Substitutions in a minibinder against a Mariniphaga protein

The starting design is a 68-residue minibinder that lays its first strand along a target strand and rests its helix against the neighbouring target helices. The target is a dinitrogenase iron-molybdenum cofactor biosynthesis domain-containing protein from Mariniphaga sp. All structures and outcomes here are computed rather than measured.

Target sequence: MKKIAIPVIEGKLSQYFGQCSHYLIYEIEGDEIVKTELEIPVSYDLSEIPEWAAKQGITDIITYKIDQQIISKFINNKINLFIGVPFDTPQNLIDDYLNGRLISDEKIIKEITELVK

Starting design: MNEDREYSIYAGNLKAEFEENDDGTYDIYFYDGKDEEYEYDPVTAESEEELFKIMLEGLLELLEEKKQ

Binder Ser8 and Tyr10 pair through their backbones with the target strand at Leu81 and Ile83. Binder Phe52, Leu56, Leu60 and Leu63 cover an isoleucine-rich surface, and Lys67 forms a salt bridge with target Glu106. Below, substituted residues belong to the binder and their contact partners to the target.

Mutant 1 carries Ile9→Trp, Tyr10→Leu and Phe52→Lys. Ile9 and Phe52 both touch target Ile71 and Ile75, while Tyr10 lies against Asn80 and Phe82. Predicted binding moves sharply downward. No reliable pose emerges, possibly because tryptophan crowds the isoleucines and lysine brings charge among them.

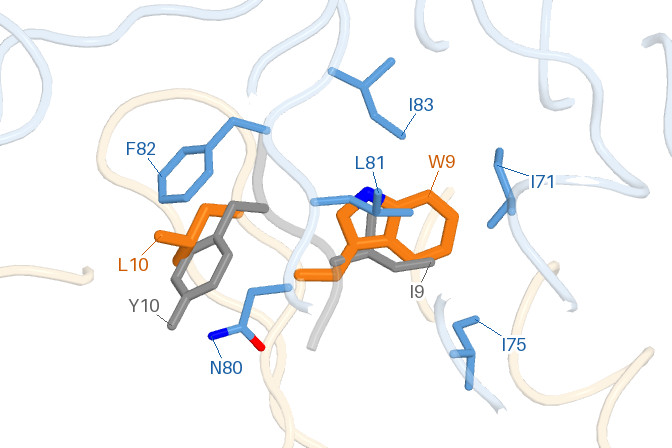
Tyr10→Leu and Ile9→Trp, with old side chains gray, new ones orange, and target residues including Ile71 and Phe82 blue. Here and below, any dashes link polar atoms that lie close in one sampled model; the description keeps to bonds found in a majority of the models.

Mutant 2 carries Ser8→Gly and Phe52→Met. The serine backbone bonds to target Asn80 and Leu81, and the ring covers Ile71, Ser72 and Ile75. The predicted effect on binding is favorable, making this the running best. Glycine keeps the backbone bonds and methionine gives up Ile75, so the contacts do not explain the gain.

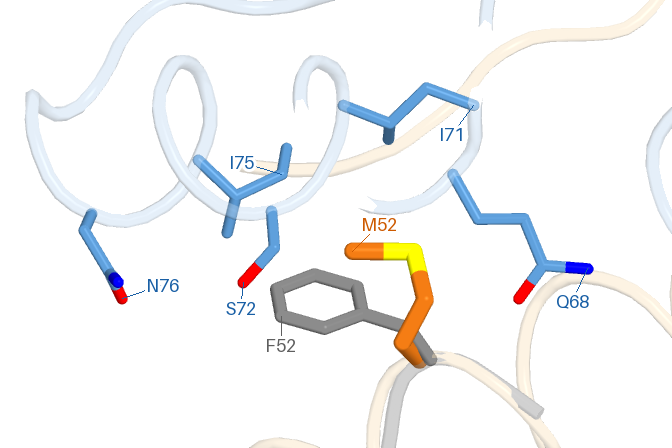
Phe52→Met beside target Ile71, Ser72 and Ile75.

Mutant 3 carries Leu56→Arg and Glu57→Gln in the helix. Leu56 touches target Gln68, Ile112 and Thr113, and Glu57 grazes Thr113. If these go ahead, the running best is expected to remain much the better binder. The mutant cannot be placed confidently, probably because arginine suits this largely nonpolar site poorly.

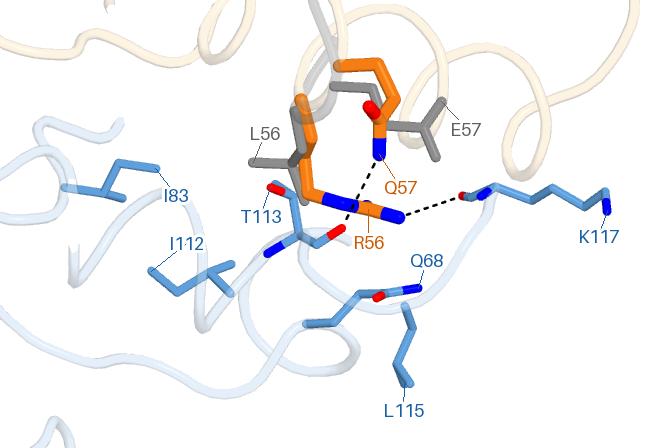
Leu56→Arg and Glu57→Gln near target Gln68, Ile112 and Thr113.

Mutant 4 carries Tyr7→Gln, Ala11→Tyr and Leu56→Asn, at positions touching target Lys78, Ile109 and Ile112, respectively. The computed change in binding is a large decrease. No dependable pose remains, perhaps through crowding at strand position 11 or polarity at 56.

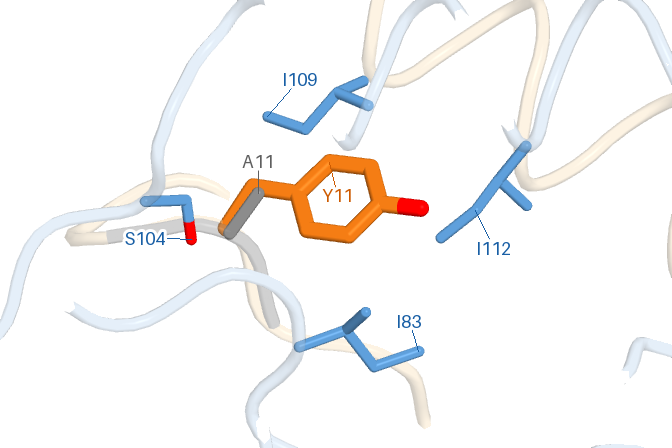
Ala11→Tyr near target Ile83, Ile109 and Ile112.

Mutant 5 carries Arg5→His, Glu64→Ile and Lys67→Glu. Arg5 brushes target Thr59 from a loop, and both helix residues meet Glu106. Predicted binding moves in neither direction. His5 has no lasting partner. Ile64 removes a repulsion with Glu106 while Glu67 turns a salt bridge into one, so the effects may cancel.

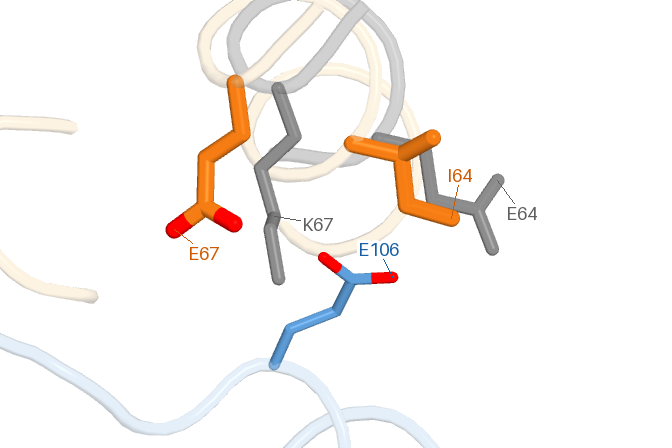
Glu64→Ile and Lys67→Glu beside target Glu106.

Mutant 6 carries Asn13→Ser, Leu56→Val and Lys67→Glu. Asn13 grazes target Gly100 and Leu102, Leu56 reaches from Gln68 to Thr113, and Lys67 pairs with Glu106. The modelled effect on binding is neutral. Ser13 disengages and the salt bridge goes, but Val56 retains Ile112 and Thr113, suggesting that a smaller hydrophobic residue suffices.

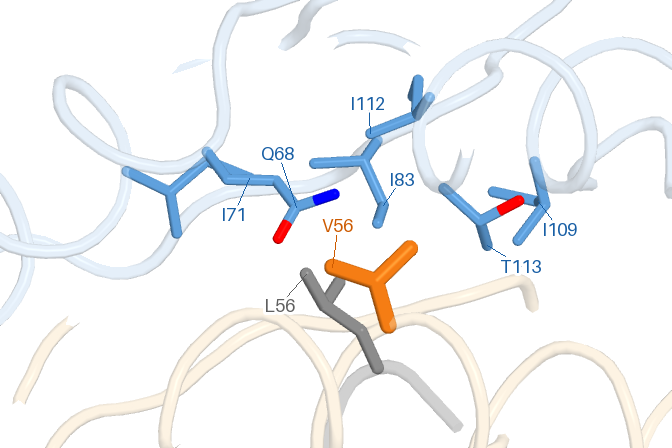
Leu56→Val near target Gln68, Ile112 and Thr113.

Mutant 7 carries Gly12→Leu and Glu64→Met. The loop glycine bonds through its backbone to target Ser104, and Glu64 adjoins Glu106. With these substitutions, the design is predicted to bind far less well than the running best. Its placement becomes uncertain, and the loop may lack room for a side chain.

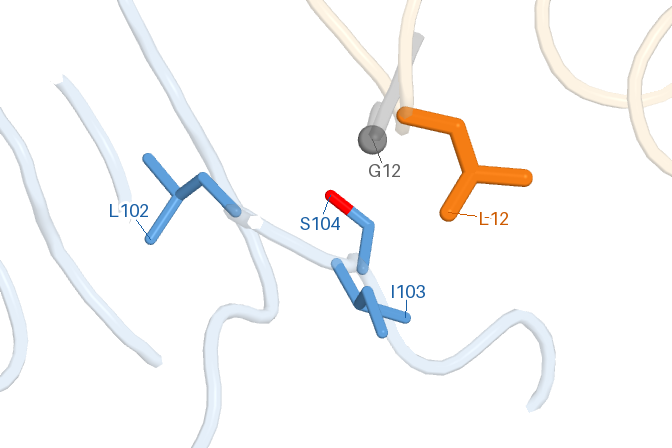
Gly12→Leu beside target Leu102, Ile103 and Ser104.

Mutant 8 carries Glu6→Asp, Tyr7→Trp and Glu64→Arg. Glu6 skims target Asn80, Tyr7 leans on Lys78, and Glu64 faces Glu106. Computed binding shows essentially no change. The loop contacts persist, and Arg64 gains a salt bridge with Glu106, perhaps offset by repulsion from target Lys110.

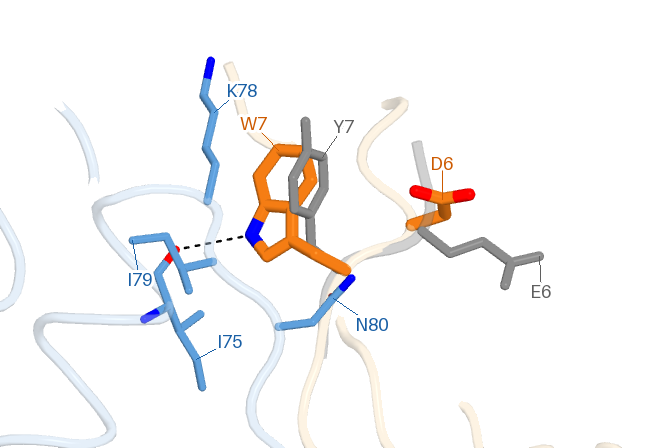
Tyr7→Trp and Glu6→Asp near target Lys78 and Asn80.

Mutant 9 carries Glu6→Leu, Tyr7→Leu and Glu49→Lys. The loop pair sits by target Asn80 and Lys78, while Glu49 in the helix has no regular partner. Predicted binding moves upward, and this becomes the running best. The Leu6 backbone bonds to Asn80, and Leu7 adds Ile75. Binder Arg5 and Tyr10 also gain interactions with Asn80, though Glu48 loses its bond to target Asn76. A better-seated loop is a plausible cause.

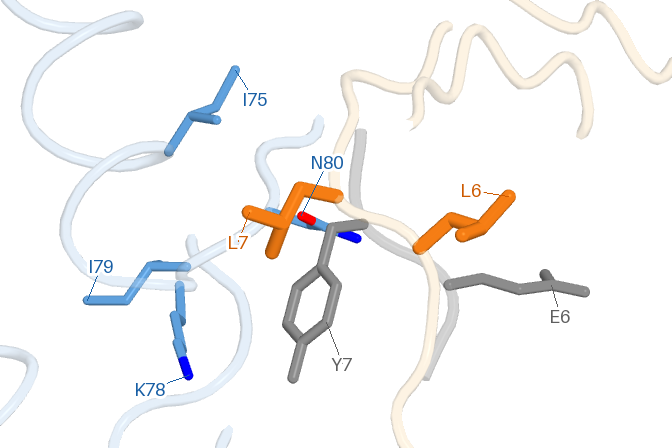
Tyr7→Leu and Glu6→Leu near target Ile75, Lys78 and Asn80.

Mutant 10 carries Tyr10→Ile, Gly12→Val and Lys53→Val. Tyr10 engages target Asn80 through Ile83, Gly12 bonds to Ser104, and Lys53 has no stable contact. The predicted effect on binding is strongly detrimental. The binder shifts, with Val12 meeting Leu102, Val53 meeting Lys117, and Ile10 keeping only its backbone bond to Leu81. Disrupted strand pairing probably contributes.

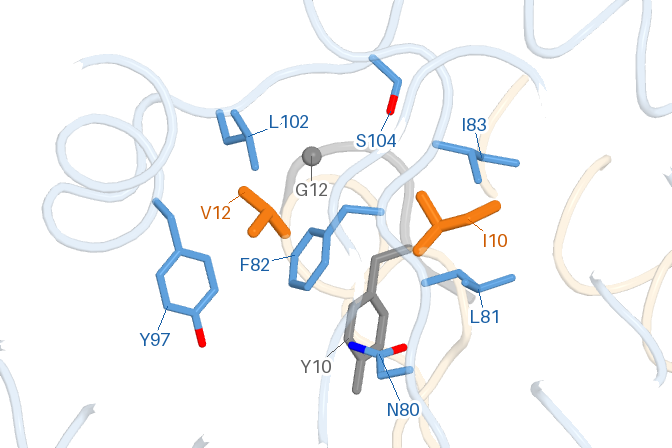
Tyr10→Ile and Gly12→Val near target Phe82, Leu102 and Ser104.

Mutant 11 carries Leu7→Met, Glu64→Ala and Lys67→Tyr. Leu7 touches target Ile75 and Lys78, and the others meet Glu106. If these are adopted, the running best stays the better predicted binder. Met7 trades Ile75 for Ile79 and Asn80, binder Arg5 and Leu6 release Asn80, and the Glu106 salt bridge disappears. Either region could account for the loss.

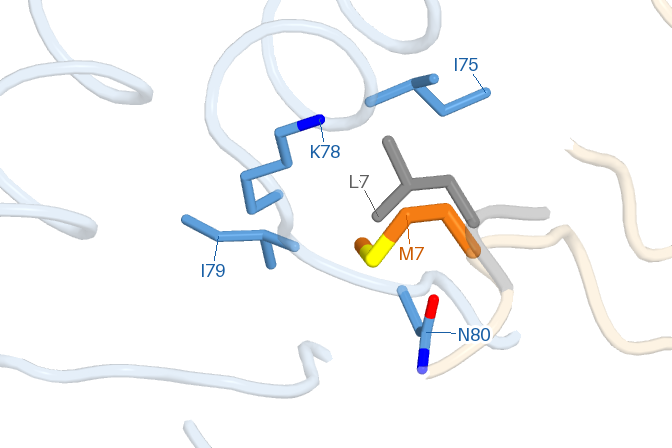
Leu7→Met beside target Ile75, Lys78, Ile79 and Asn80.

Mutant 12 carries Tyr10→Ile, Met52→Gly and Glu57→Gln. Tyr10 covers target Asn80 and Phe82, Met52 touches Gln68, Ile71 and Ser72, and Glu57 grazes Thr113. The computed change in binding is a steep decrease. Ile10 keeps the strand pairing but loses Asn80, and Gly52 offers only a backbone bond to Ser72. Lost packing at both sites is the likely cost.

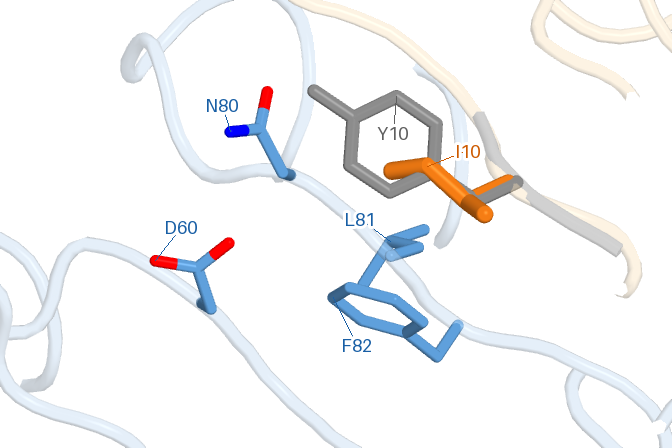
Tyr10→Ile near target Asn80, Leu81 and Phe82.

Mutant 13 carries Tyr10→Phe and Leu56→Arg. Tyr10 hydrogen-bonds to target Asn80, and Leu56 rests on Gln68, Ile112 and Thr113. Predicted binding heads far downward. No convincing pose forms, as with the earlier Arg56 mutant, so the missing hydroxyl need not be responsible.

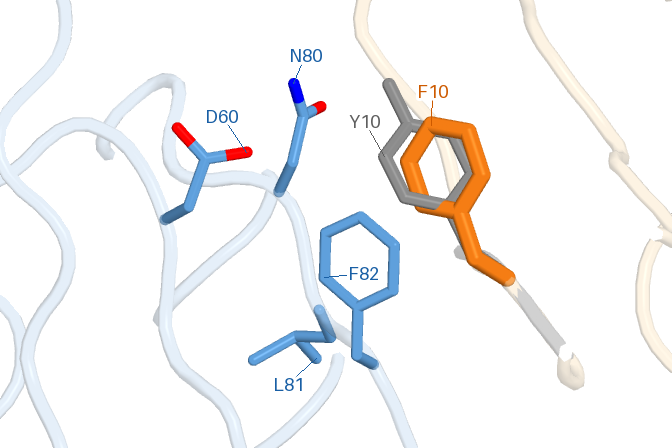
Tyr10→Phe near target Asp60, Asn80 and Phe82.

Mutant 14 carries Val43→Ile, Met52→Phe and Glu64→Arg. Strand residue Val43 has no consistent partner, Met52 meets target Gln68, Ile71 and Ser72, and Glu64 adjoins Glu106. The expected effect on binding is neutral. Phe52 adds Ile75 and Arg64 pairs with Glu106 near Lys110, but these extra contacts bring no evident benefit.

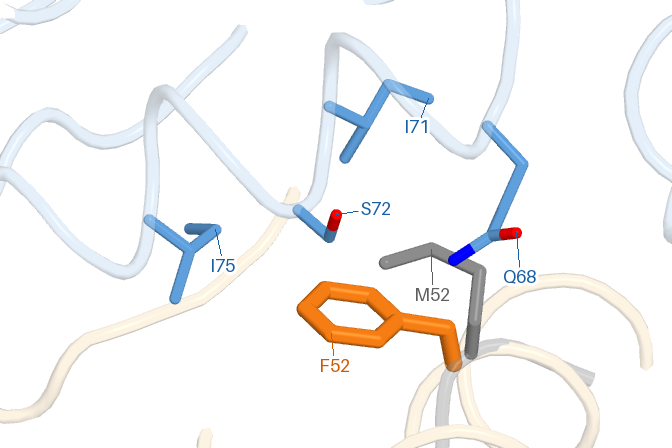
Met52→Phe beside target Gln68, Ile71, Ser72 and Ile75.

Mutant 15 carries Leu7→Gln, Gly8→Gln and Met52→Val. Leu7 touches target Ile75 and Lys78, Gly8 bonds to Asn80, and Met52 lies over Ile71. If these go ahead, the running best is expected to bind better than the mutant. Both glutamines add hydrogen bonds and Val52 keeps methionine's partners, yet binder Arg5 loses target Thr59, Asp60 and Asn80. That loss, with less packing on Ile75, may outweigh the new bonds.

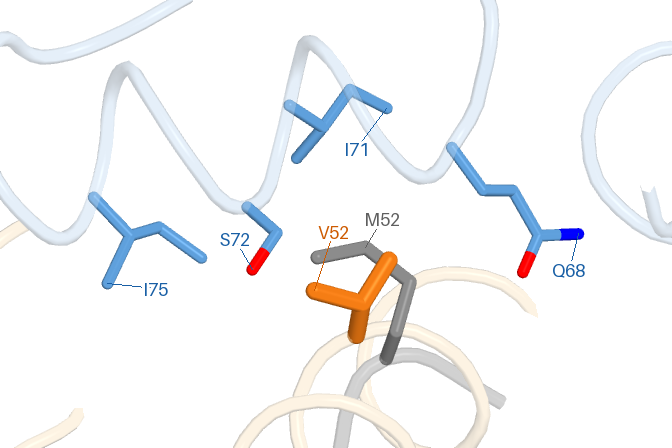
Met52→Val beside target Gln68, Ile71 and Ser72.

Mutant 16 carries Glu39→Val, Met52→Tyr and Lys67→Arg. Loop residue Glu39 has no lasting contact, Met52 touches target Gln68, Ile71 and Ser72, and Lys67 pairs with Glu106. Computed binding shows an increase, giving a new running best. Tyr52 adds Ile75, Arg67 keeps the salt bridge, and Val39 stays unengaged. Tyrosine may suit this mixed polar and nonpolar patch, though its contribution is not isolated.

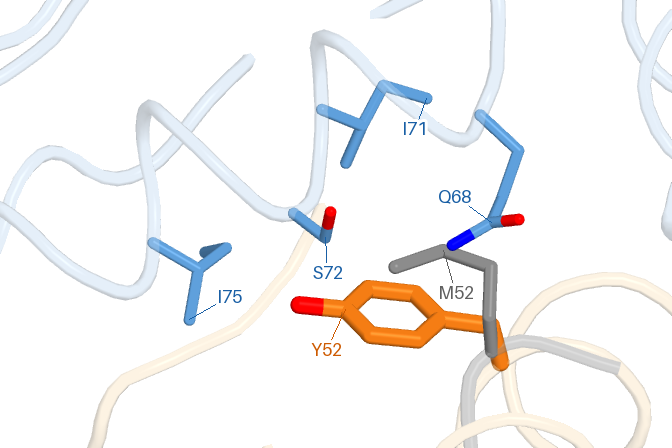
Met52→Tyr beside target Gln68, Ile71, Ser72 and Ile75.

Mutant 17 carries Arg5→Met, Glu57→Asp and Leu60→Phe. Arg5 pairs with target Asp60 and bonds to the Thr59 and Lys78 backbones, Glu57 skims Thr113, and Leu60 touches Ile109 and Lys110. Predicted binding moves downward. Met5 detaches, nearby binder residues lose contacts, and Phe60 exchanges Ile109 for Glu106. The arginine may have been securing the loop.

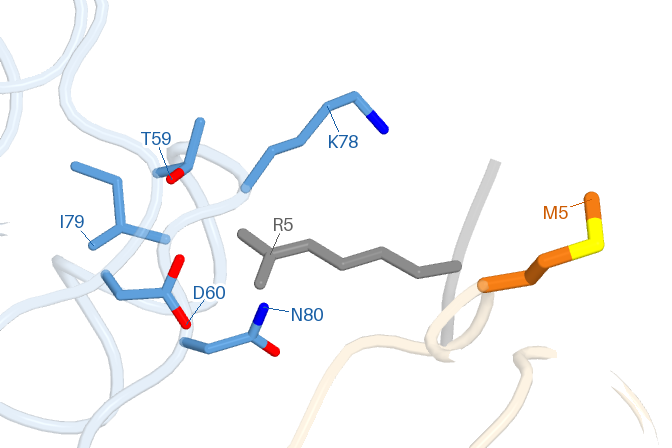
Arg5→Met near target Thr59, Asp60 and Lys78.

Mutant 18 carries Tyr10→Trp, Leu56→Glu and Arg67→Ser. Tyr10 engages target Asn80 through Ile83, Leu56 covers Ile112 and Thr113, and Arg67 pairs with Glu106. The modelled effect on binding is severely detrimental. Trp10 loses Asn80, Glu56 loses Ile112, and Ser67 makes no salt bridge. Charge at position 56 is again a likely contributor.

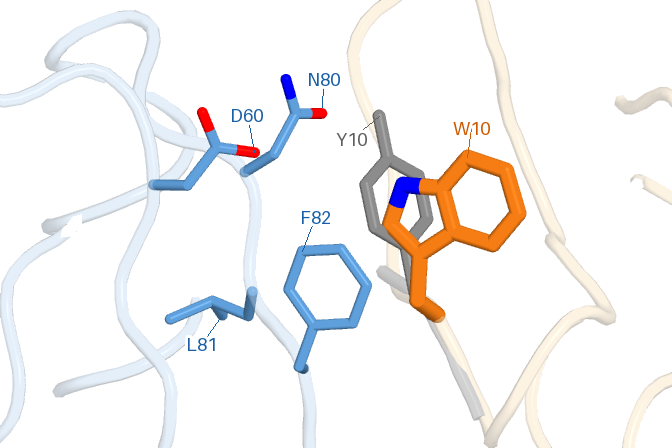
Tyr10→Trp near target Asn80, Leu81 and Phe82.

The overall best is mutant 16, which has a confidently modelled interface and is predicted to bind far better than the start. It accumulates Glu6→Leu, Tyr7→Leu, Ser8→Gly, Glu39→Val, Glu49→Lys, Phe52→Tyr and Lys67→Arg.

Final design: MNEDRLLGIYAGNLKAEFEENDDGTYDIYFYDGKDEEYVYDPVTAESEKELYKIMLEGLLELLEEKRQ

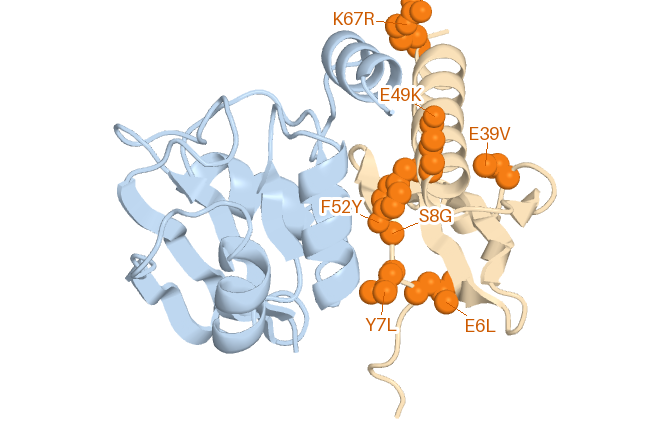
The final complex, with the target pale blue, the binder pale orange, and side chains that differ from the start as orange spheres.

The predictions favor a binder strand paired with target Leu81 and Ile83, with Tyr10 over target Asn80 and Phe82 and a glycine at 12. In the preceding loop they favor Arg5 reaching target Asp60 and Leu7 against target Ile75. Along the helix they favor a large, mostly nonpolar residue such as tyrosine at 52, leucine or valine at 56, and the retained leucines at 60 and 63 over target Ile109. A positive residue at 67 complements target Glu106, although charge changes in that area are often tolerated.

Because the substitutions come in groups, these preferences are inferences. The predictions weigh most heavily against designs with a charged or polar residue at binder position 56, lysine or glycine at 52, a bulky residue at 12, or a replacement for Tyr10.